Engineer: The target is a glutaredoxin domain-containing protein from the Terrabacteria group: MQLGPVITMFGRTRYCPDVTRARTRLAEHGLTWIEHDVEADPSAAERMRALTGRSNVPTLLIGEAVLVEPSVAAIDATLDAAGLLHDQGTARIEPS

The starting antibody Fv is: VH: EVQLVESGGGLIQPGGSLRLSCAASGLDLEDDLMSWVRQAPGKGLEWVSVLIAGAISYYAGSVKGRFTISRDNSKNTLYLQMNSLRAEDTAVYYCARDRMRRGMDVWGQGTTVTVSS VL: DIQMTQSPSSLSASVGDRVTITCRASQSVYSRLNWYQQKPGKAPKLLIYAASSLQSGVPSRFSGSGSGTDFTLTISSLQPEDFATYYCQQERSIASVTFGPGTKVDIK

The two are predicted to dock like this:
Amino acid sequence: MQLGPVITMFGRTRYCPDVTRARTRLAEHGLTWIEHDVEADPSAAERMRALTGRSNVPTLLIGEAVLVEPSVAAIDATLDAAGLLHDQGTARIEPS
Amino acid sequence: EVQLVESGGGLIQPGGSLRLSCAASGLDLEDDLMSWVRQAPGKGLEWVSVLIAGAISYYAGSVKGRFTISRDNSKNTLYLQMNSLRAEDTAVYYCARDRMRRGMDVWGQGTTVTVSS
Amino acid sequence: DIQMTQSPSSLSASVGDRVTITCRASQSVYSRLNWYQQKPGKAPKLLIYAASSLQSGVPSRFSGSGSGTDFTLTISSLQPEDFATYYCQQERSIASVTFGPGTKVDIK
């Protein structure tokens, strides 16, 4: 069972590299999430627009944080701040 | 080469406001985490704030509610808006690139804020 | 908040000496502990991250060890350019960061 806040992703099933990147990074951390397809579900699209004022995917909800089209670094830092990355630090921060 | 250059420091009276800037080159602020760290004269380092891409930010308790970290991606510039300034906010303010779990690996030269009557 | 202490607060040493600086956290920070060097009038410089990882470009005479609450920075053979103040810094969470109070290393 995942401890900490629920992760929600507004995405789409039709290929999107940014959505794929977000899914991949969450999976690399061993996390689970609730995913809504904004193209298939008009109420999910409406909820995302209500939260962000925008229609961009992916949009992640991690606790109270709302991330619109986040980078891997932003995903990792937000997960860390929410206590979802454990002491071993499963996230990999690539050198620049 | 990554470089960070702070500006906007100066002398201000208690209760005043000041906005610091940190101009970045060799990195895209949209993709990195950025922090402000300050150092009062003759004292140690004190973390102030971090900005995670987007609008997610965290603050030290001593400045929360008075300071706001933000950025302008079109200018590749980080900001620290400081309101309700107090004498204890007197410090050199550094901006730094924050590599979560790998430390703050790039620092600016600092800009000095003096809060005094 | 996680409180950080450093010991000693200052020391005097000669070139060639082995120098050991300790850092203690009030609760476990795992291995999320970094070390910085700062010379007067200059910005801090990252030396060690993740308790024991040497930052690129830092001489190998610097090393870090420890986990949990107790950490050590060691300079195996002090050089003239190493006279500075050294800070530990915990980042158990990126949202809540604390620096230690610093250890000043002076020439004897």
């Amino acid at each position: 069972m995942q401890l900490g806040p629920v992760i929600t992703m507004f995405g789409r099933t039709r290929y999107c590299p940014d959505v794929t990147r977000a899914r991949t990074r969450l999976a690399e951390h061993g996390l689970t999430w609730i995913e809504h397809d904004v193209e298939a579900d008009p109420s999910a699209a409406e909820r995302m627009r209500a939260l962000t004022g925008r229609s961009n995917v992916p949009t992640l909800l991690i606790g109270e944080a709302v991330l619109v089209e986040p980078s891997v670094a932003a995903i990792d830092a937000t997960l860390d701040a929410a206590g979802l990355l454990h002491d071993q630090g499963t996230a990999r921060i690539e050198p620049s | 080469e990554v470089q960070l250059v702070e500006s906007g420091g100066g002398l201000i009276q208690p209760g005043g406001s000041l906005r610091l800037s940190c101009a970045a080159s060799g990195l895209d602020l949209e993709d990195d985490l950025m922090s402000w760290v300050r150092q009062a004269p003759g004292k140690g380092l004190e973390w102030v704030s971090v900005l995670i891409a987007g609008a997610i930010s965290y603050y030290a308790g001593s400045v929360k509610g008075r300071f706001t970290i933000s950025r302008d991606n079109s200018k590749n510039t980080l900001y620290l808006q400081m309101n309700s300034l107090r004498a204890e906010d007197t410090a050199v303010y550094y901006c730094a690139r924050d590599r979560m779990r790998r430390g703050m690996d790039v620092w600016g030269q600092g800009t000095t804020v003096t809060v005094s009557s | 908040d996680i409180q950080m202490t450093q010991s000693p607060s200052s020391l005097s040493a000669s070139v060639g000496d082995r120098v050991t600086i300790t850092c203690r956290a009030s609760q476990s920070v795992y291995s999320r502990l970094n070390w910085y060097q700062q010379k007067p009038g200059k910005a801090p410089k990252l030396l060690i991250y993740a308790a024991s990882s040497l930052q690129s470009g830092v001489p190998s005479r610097f090393s870090g060890s420890g986990s949990g609450t107790d950490f050590t920075l060691t300079i195996s053979s002090l050089q003239p350019e190493d006279f500075a103040t050294y800070y530990c810094q915990q980042e158990r969470s990126i949202a809540s960061v604390t620096f230690g109070p610093g250890t000043k290393v002076d020439i004897k």

Where does it sit?

Analyst: Mainly along the target helix bearing Ala74, Ala77, Asp80 and Ala81, with further contacts at strand residues Ala65 and Leu67 and the tail after the helix. Numbering is sequential along each chain. Every structure and binding outcome here is inferred by computation, not observed.

Engineer: What does the first step, light-chain Ser93→Val, do?

Analyst: The design is far less likely to bind, by the model. Serine only grazes target Asp80 and Ala81, and valine yields no reliable pose, so the contacts leave the loss unexplained.

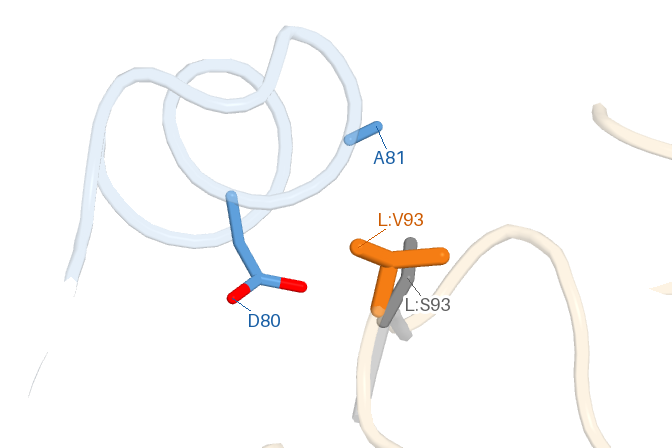
Light-chain Ser93→Val near target Asp80 and Ala81, with the old side chain gray, the new one orange and target residues blue. The close-ups each come from a single predicted structure, whose polar contacts are dashed; the text goes by what most predictions agree on, which may be fewer bonds.

Engineer: And heavy-chain Asp32→Asn?

Analyst: By the model, it is more likely to bind, and it becomes the running best. Neither residue holds a steady contact. Removing a negative charge may suit this acidic site.

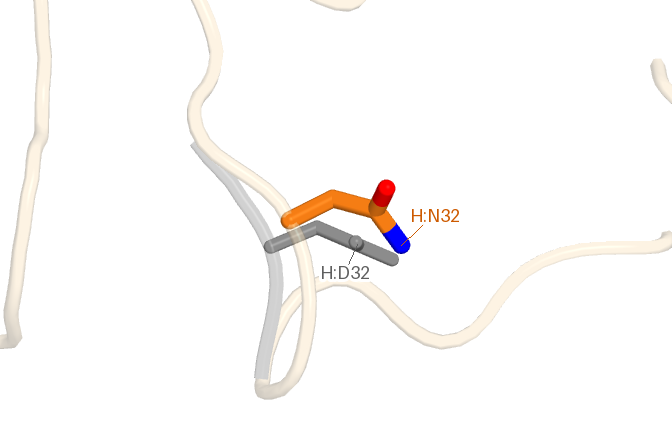
Heavy-chain Asp32→Asn, with no target residue near enough to draw.

Engineer: On that background, what about light-chain Ser93→Asp?

Analyst: Binding is predicted to be much less likely. No dependable pose emerges, though a carboxylate near target Asp80 could plausibly be repelled.

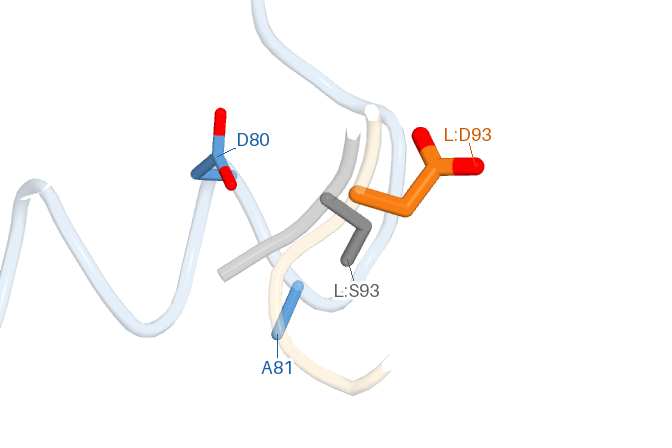
Light-chain Ser93→Asp laid onto the earlier pose, beside target Asp80 and Ala81.

Engineer: How do heavy-chain Ile56→Val and Arg101→Lys fare together?

Analyst: The model rates the pair more likely to bind, so both enter the running best. Valine keeps isoleucine's packing against target Ala65 and Leu67. Arginine pairs with target Asp80 and hydrogen-bonds to the His86 and Asp87 backbone, whereas lysine makes a salt bridge with Asp87. Light-chain Arg92 also gains a backbone hydrogen bond to target Gln88. Neither substitution can take the credit alone.

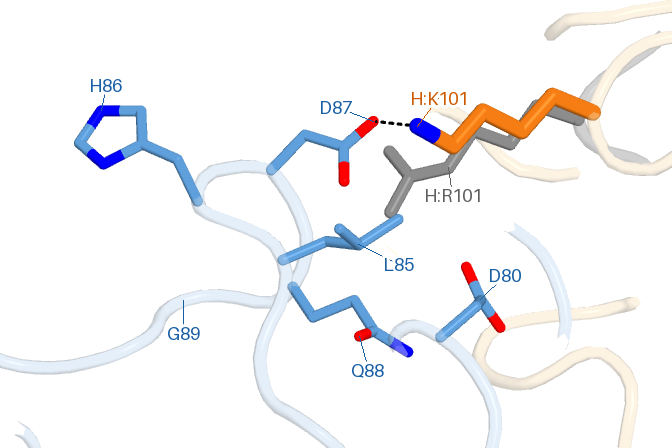
Heavy-chain Arg101→Lys with target Asp80 and Leu85 through Gln88.

Engineer: What comes of heavy-chain Met100→Val?

Analyst: It is less likely to bind than the running best, by the model. Methionine lies across target Asp76, Ala77 and Asp80. Valine loses Asp76, probably because its short, branched side chain lacks the reach.

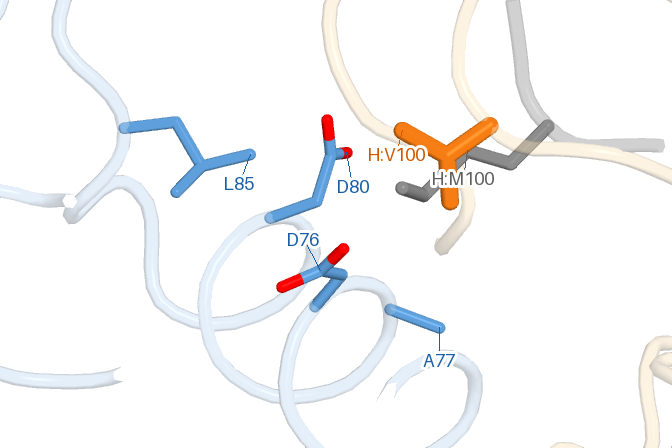
Heavy-chain Met100→Val with target Asp76, Ala77, Asp80 and Leu85.

Engineer: And light-chain Tyr30→Trp with Arg32→Ile?

Analyst: That step makes predicted binding less likely. Tryptophan trades tyrosine's hydrogen bond and packing at target Gln88 for packing at Asp87. Isoleucine merely brushes Asp87 and cannot keep arginine's salt bridge to Asp80. Heavy-chain Lys101 switches from target Asp87 to Asp80, and light-chain Arg92 loses its Gln88 bond. Either substitution could be responsible.

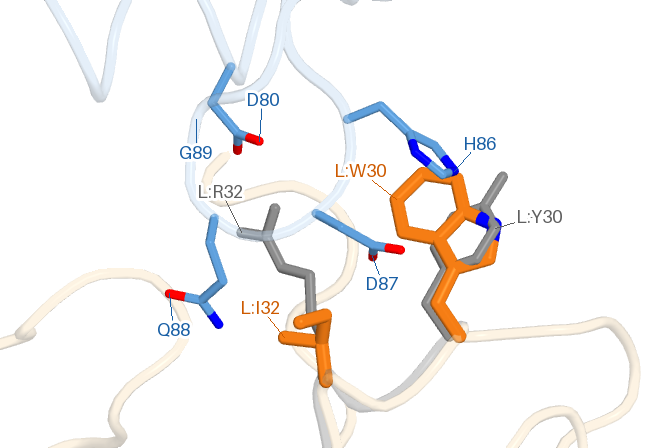
Light-chain Tyr30→Trp and Arg32→Ile with target Asp80, Asp87 and Gln88.

Engineer: What about heavy-chain Met100→Gly with Lys101→Arg?

Analyst: By the model, this design is far less likely to bind. It has no trustworthy pose to compare with methionine's helix packing and lysine's salt bridge. Earlier designs accommodate arginine, which casts suspicion on glycine, with its flexibility and missing side chain, but the step does not isolate it.

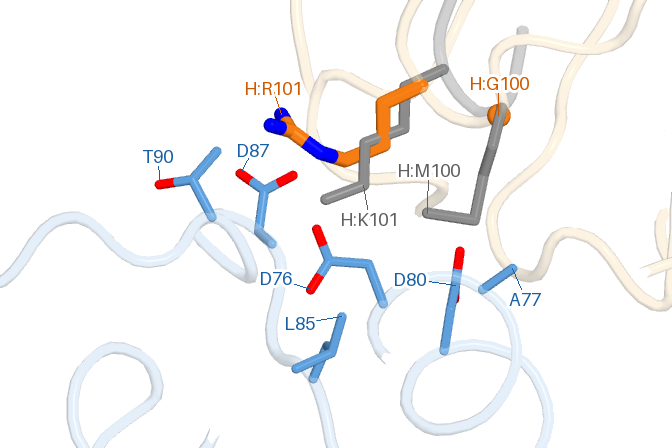
Heavy-chain Met100→Gly and Lys101→Arg with target Asp76, Ala77, Asp80 and Asp87.

Engineer: How does light-chain Tyr30→Asn compare?

Analyst: It is about as likely to bind, by the model, and tyrosine stays. Asparagine gives up the contacts with target Gln88, and light-chain Arg92 loses its bond there too, suggesting that these tail contacts contribute little.

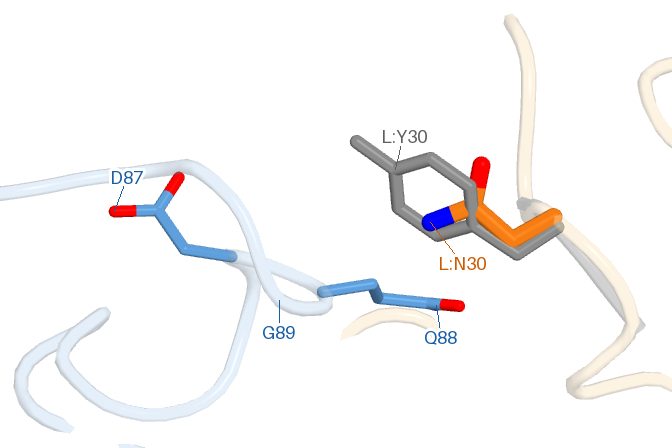
Light-chain Tyr30→Asn with target Asp87, Gln88 and Gly89.

Engineer: And light-chain Arg32→Ser with Ile94→Val?

Analyst: The model finds binding much less likely. Serine has no steady contact, so arginine's salt bridge to target Asp80 disappears. Valine keeps the backbone hydrogen bond to Asp80 and packing on Ala77 and Asp80, but loses Ala81. Heavy-chain Lys101 again moves from Asp87 to Asp80, apparently without making up for these losses, whose separate costs are unknown.

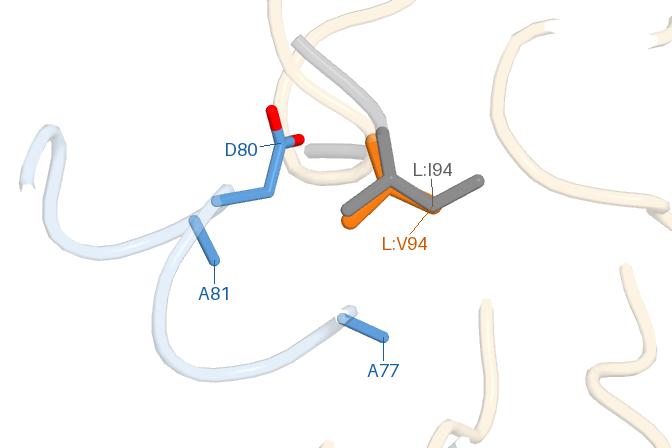
Light-chain Ile94→Val with target Ala77, Asp80 and Ala81.

Engineer: What follows from heavy-chain Leu33→Ile with light-chain Tyr30→Lys?

Analyst: The modelled likelihood of binding is about unchanged, and neither is kept. Isoleucine covers target Ala77 as leucine does, while the new lysine finds no steady partner. The Gln88 contacts go, as does heavy-chain Lys101's bridge to target Asp87, again suggesting that the tail is secondary.

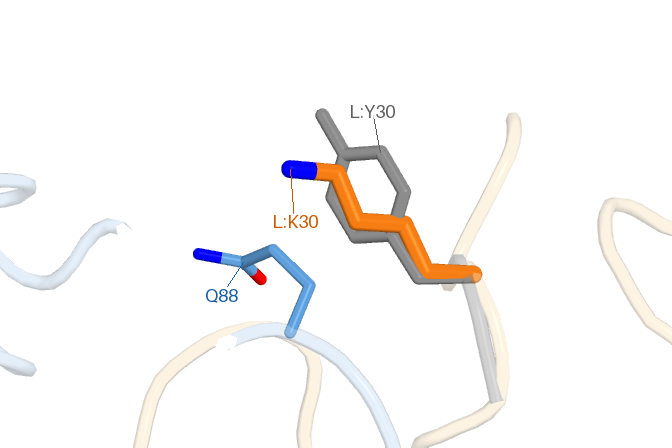
Light-chain Tyr30→Lys near target Gln88, with the old binder laid onto the new pose.

Engineer: And heavy-chain Ile52→Leu with light-chain Ser93→Gln?

Analyst: Far less likely to bind, by the model. Leucine retains target Ala77 but loses Ala74. Glutamine rests against target Gly83 in place of serine's faint contacts. Light-chain Ile94 also loses target Ala77, and light-chain Arg92 its Gln88 bond, so the pair may disturb the fit along the helix.

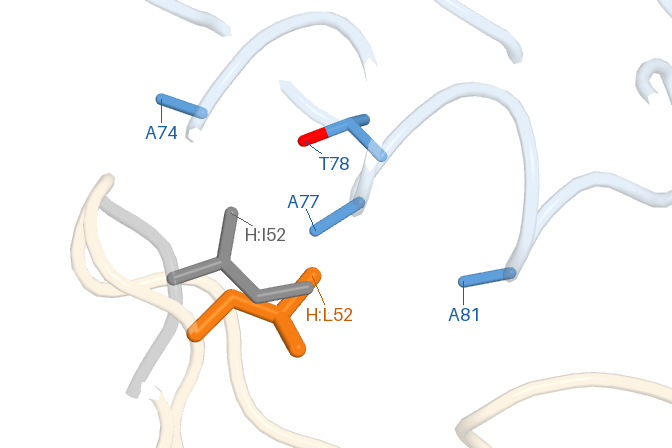
Heavy-chain Ile52→Leu with target Ala74, Ala77, Thr78 and Ala81.

Engineer: What if heavy-chain Ile52→Leu comes with light-chain Ser93→Ile?

Analyst: Predicted binding is again far less likely than for the running best. There is no reliable pose to interpret. Both pairings alter the sensitive serine, so leucine's own effect remains unknown.

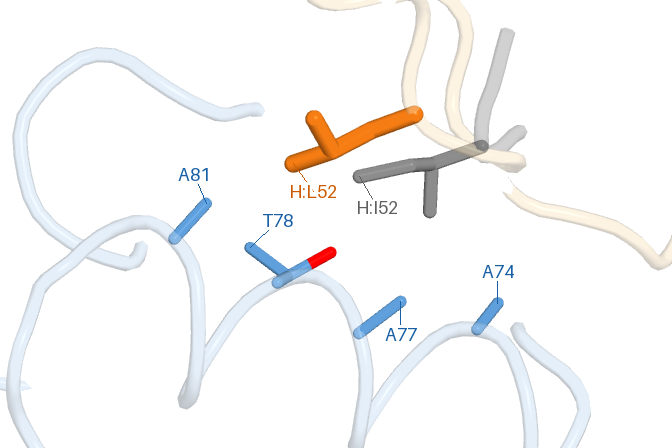
Heavy-chain Ile52→Leu beside target Ala74, Ala77, Thr78 and Ala81.

Engineer: How about heavy-chain Gly54→Glu?

Analyst: This substitution makes binding more likely, by the model, and joins the running best. Neither residue touches the target steadily, so the contacts do not explain the gain. It also cautions against assuming that an acidic site disfavors every added negative charge.

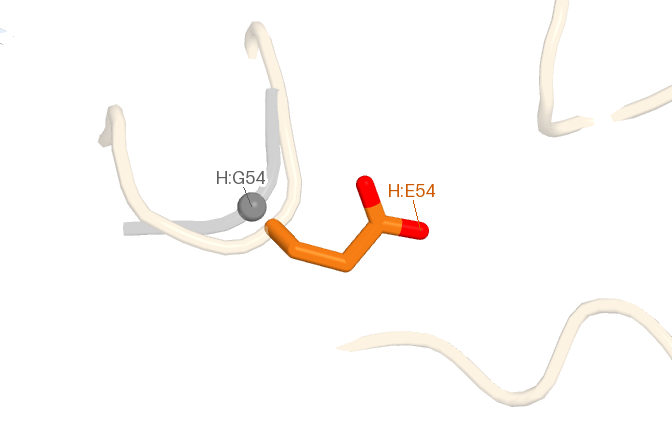
Heavy-chain Gly54→Glu, with no target residue near enough to draw.

Engineer: And heavy-chain Asp31→Arg?

Analyst: The model sees about the same chance of binding, so aspartate stays. It skims target Ala73, and arginine skims Ser71 as well. The reversed charge forms no salt bridge, which may be why it matters little.

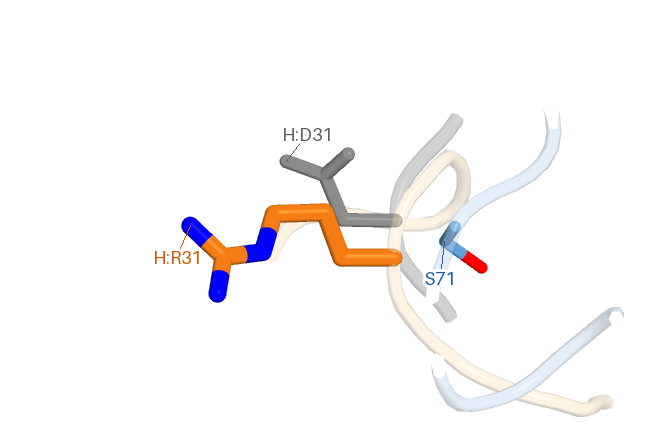
Heavy-chain Asp31→Arg near target Ser71.

Engineer: What does light-chain Ser93→Tyr do?

Analyst: It leaves the design less likely to bind, by the model. Where serine grazes target Asp80 and Ala81, tyrosine packs against Gly83 and Gln88, and light-chain Arg92 gains a hydrogen bond to the Gln88 backbone. These added contacts do not explain the loss. Nor does size alone, since the smaller valine and aspartate cost more in their steps.

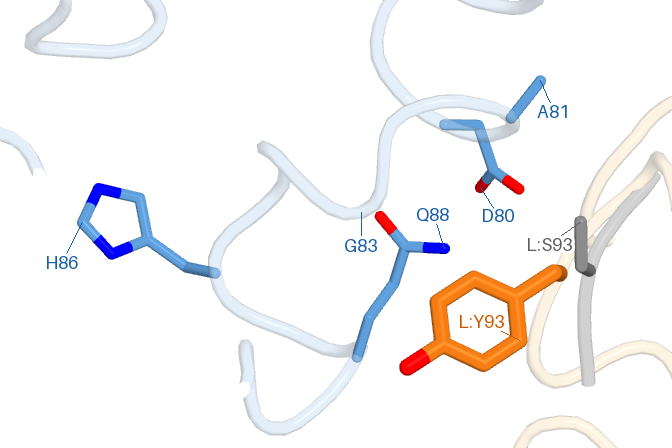
Light-chain Ser93→Tyr with target Asp80, Ala81, Gly83 and Gln88.

Engineer: And heavy-chain Leu33→Ile alone?

Analyst: Binding is predicted to be about equally likely, and leucine stays. Both isomers pack against target Ala77, whose methyl group seems to accept either shape.

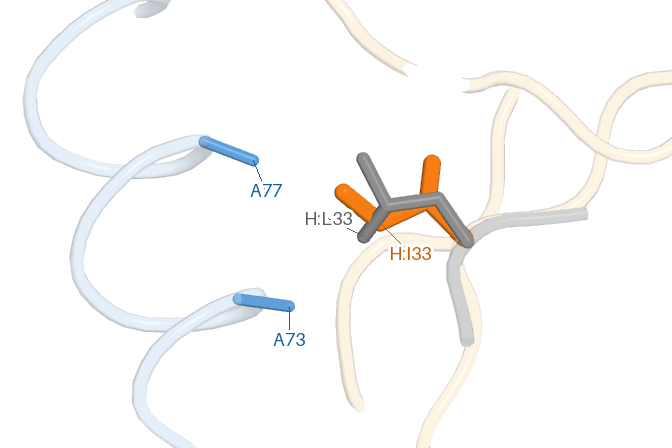
Heavy-chain Leu33→Ile with target Ala73 and Ala77.

Engineer: Which design is best overall?

Analyst: The one carrying heavy-chain Asp32→Asn, Gly54→Glu, Ile56→Val and Arg101→Lys, with the light chain unchanged. By the model, it is far more likely to bind than the start, and its interface is confidently predicted. Its sequence is: VH: EVQLVESGGGLIQPGGSLRLSCAASGLDLEDNLMSWVRQAPGKGLEWVSVLIAEAVSYYAGSVKGRFTISRDNSKNTLYLQMNSLRAEDTAVYYCARDRMKRGMDVWGQGTTVTVSS VL: DIQMTQSPSSLSASVGDRVTITCRASQSVYSRLNWYQQKPGKAPKLLIYAASSLQSGVPSRFSGSGSGTDFTLTISSLQPEDFATYYCQQERSIASVTFGPGTKVDIK

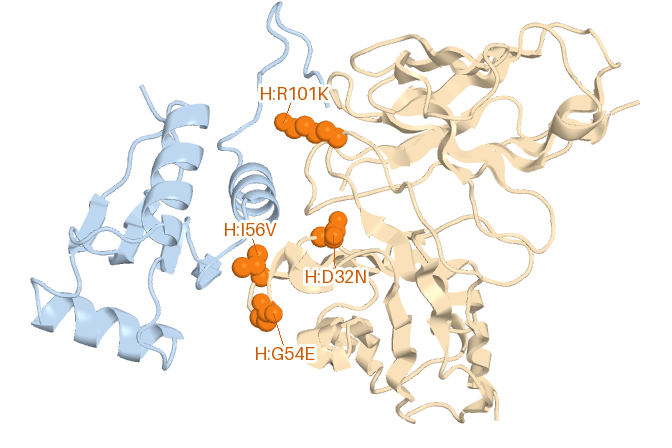
The final complex, with the target pale blue, the binder pale orange and side chains that differ from the start as orange spheres.

Engineer: So what does this target want from a binder?

Analyst: The predictions favor nonpolar cover for its helix alanines, supplied by heavy-chain Leu33, Ile52 and Tyr58 and light-chain Ile94 and Ala95, with heavy-chain Val56 on the neighboring strand. They favor methionine's long, flexible side chain at heavy-chain 100. Target Asp80 appears to want a positive partner at light-chain 32 and a backbone hydrogen bond from light-chain Ile94, though neither is isolated by a step.

Away from the steady contacts, they favor heavy-chain Asn32 and Glu54. Heavy-chain Lys101 is favored together with Val56, although its salt bridge is absent from the final interface. Light-chain 30 and heavy-chain 31 tolerate some variety. The predictions argue against replacing light-chain Ser93, shortening heavy-chain Met100, or giving up helix contacts for contacts with the target's tail.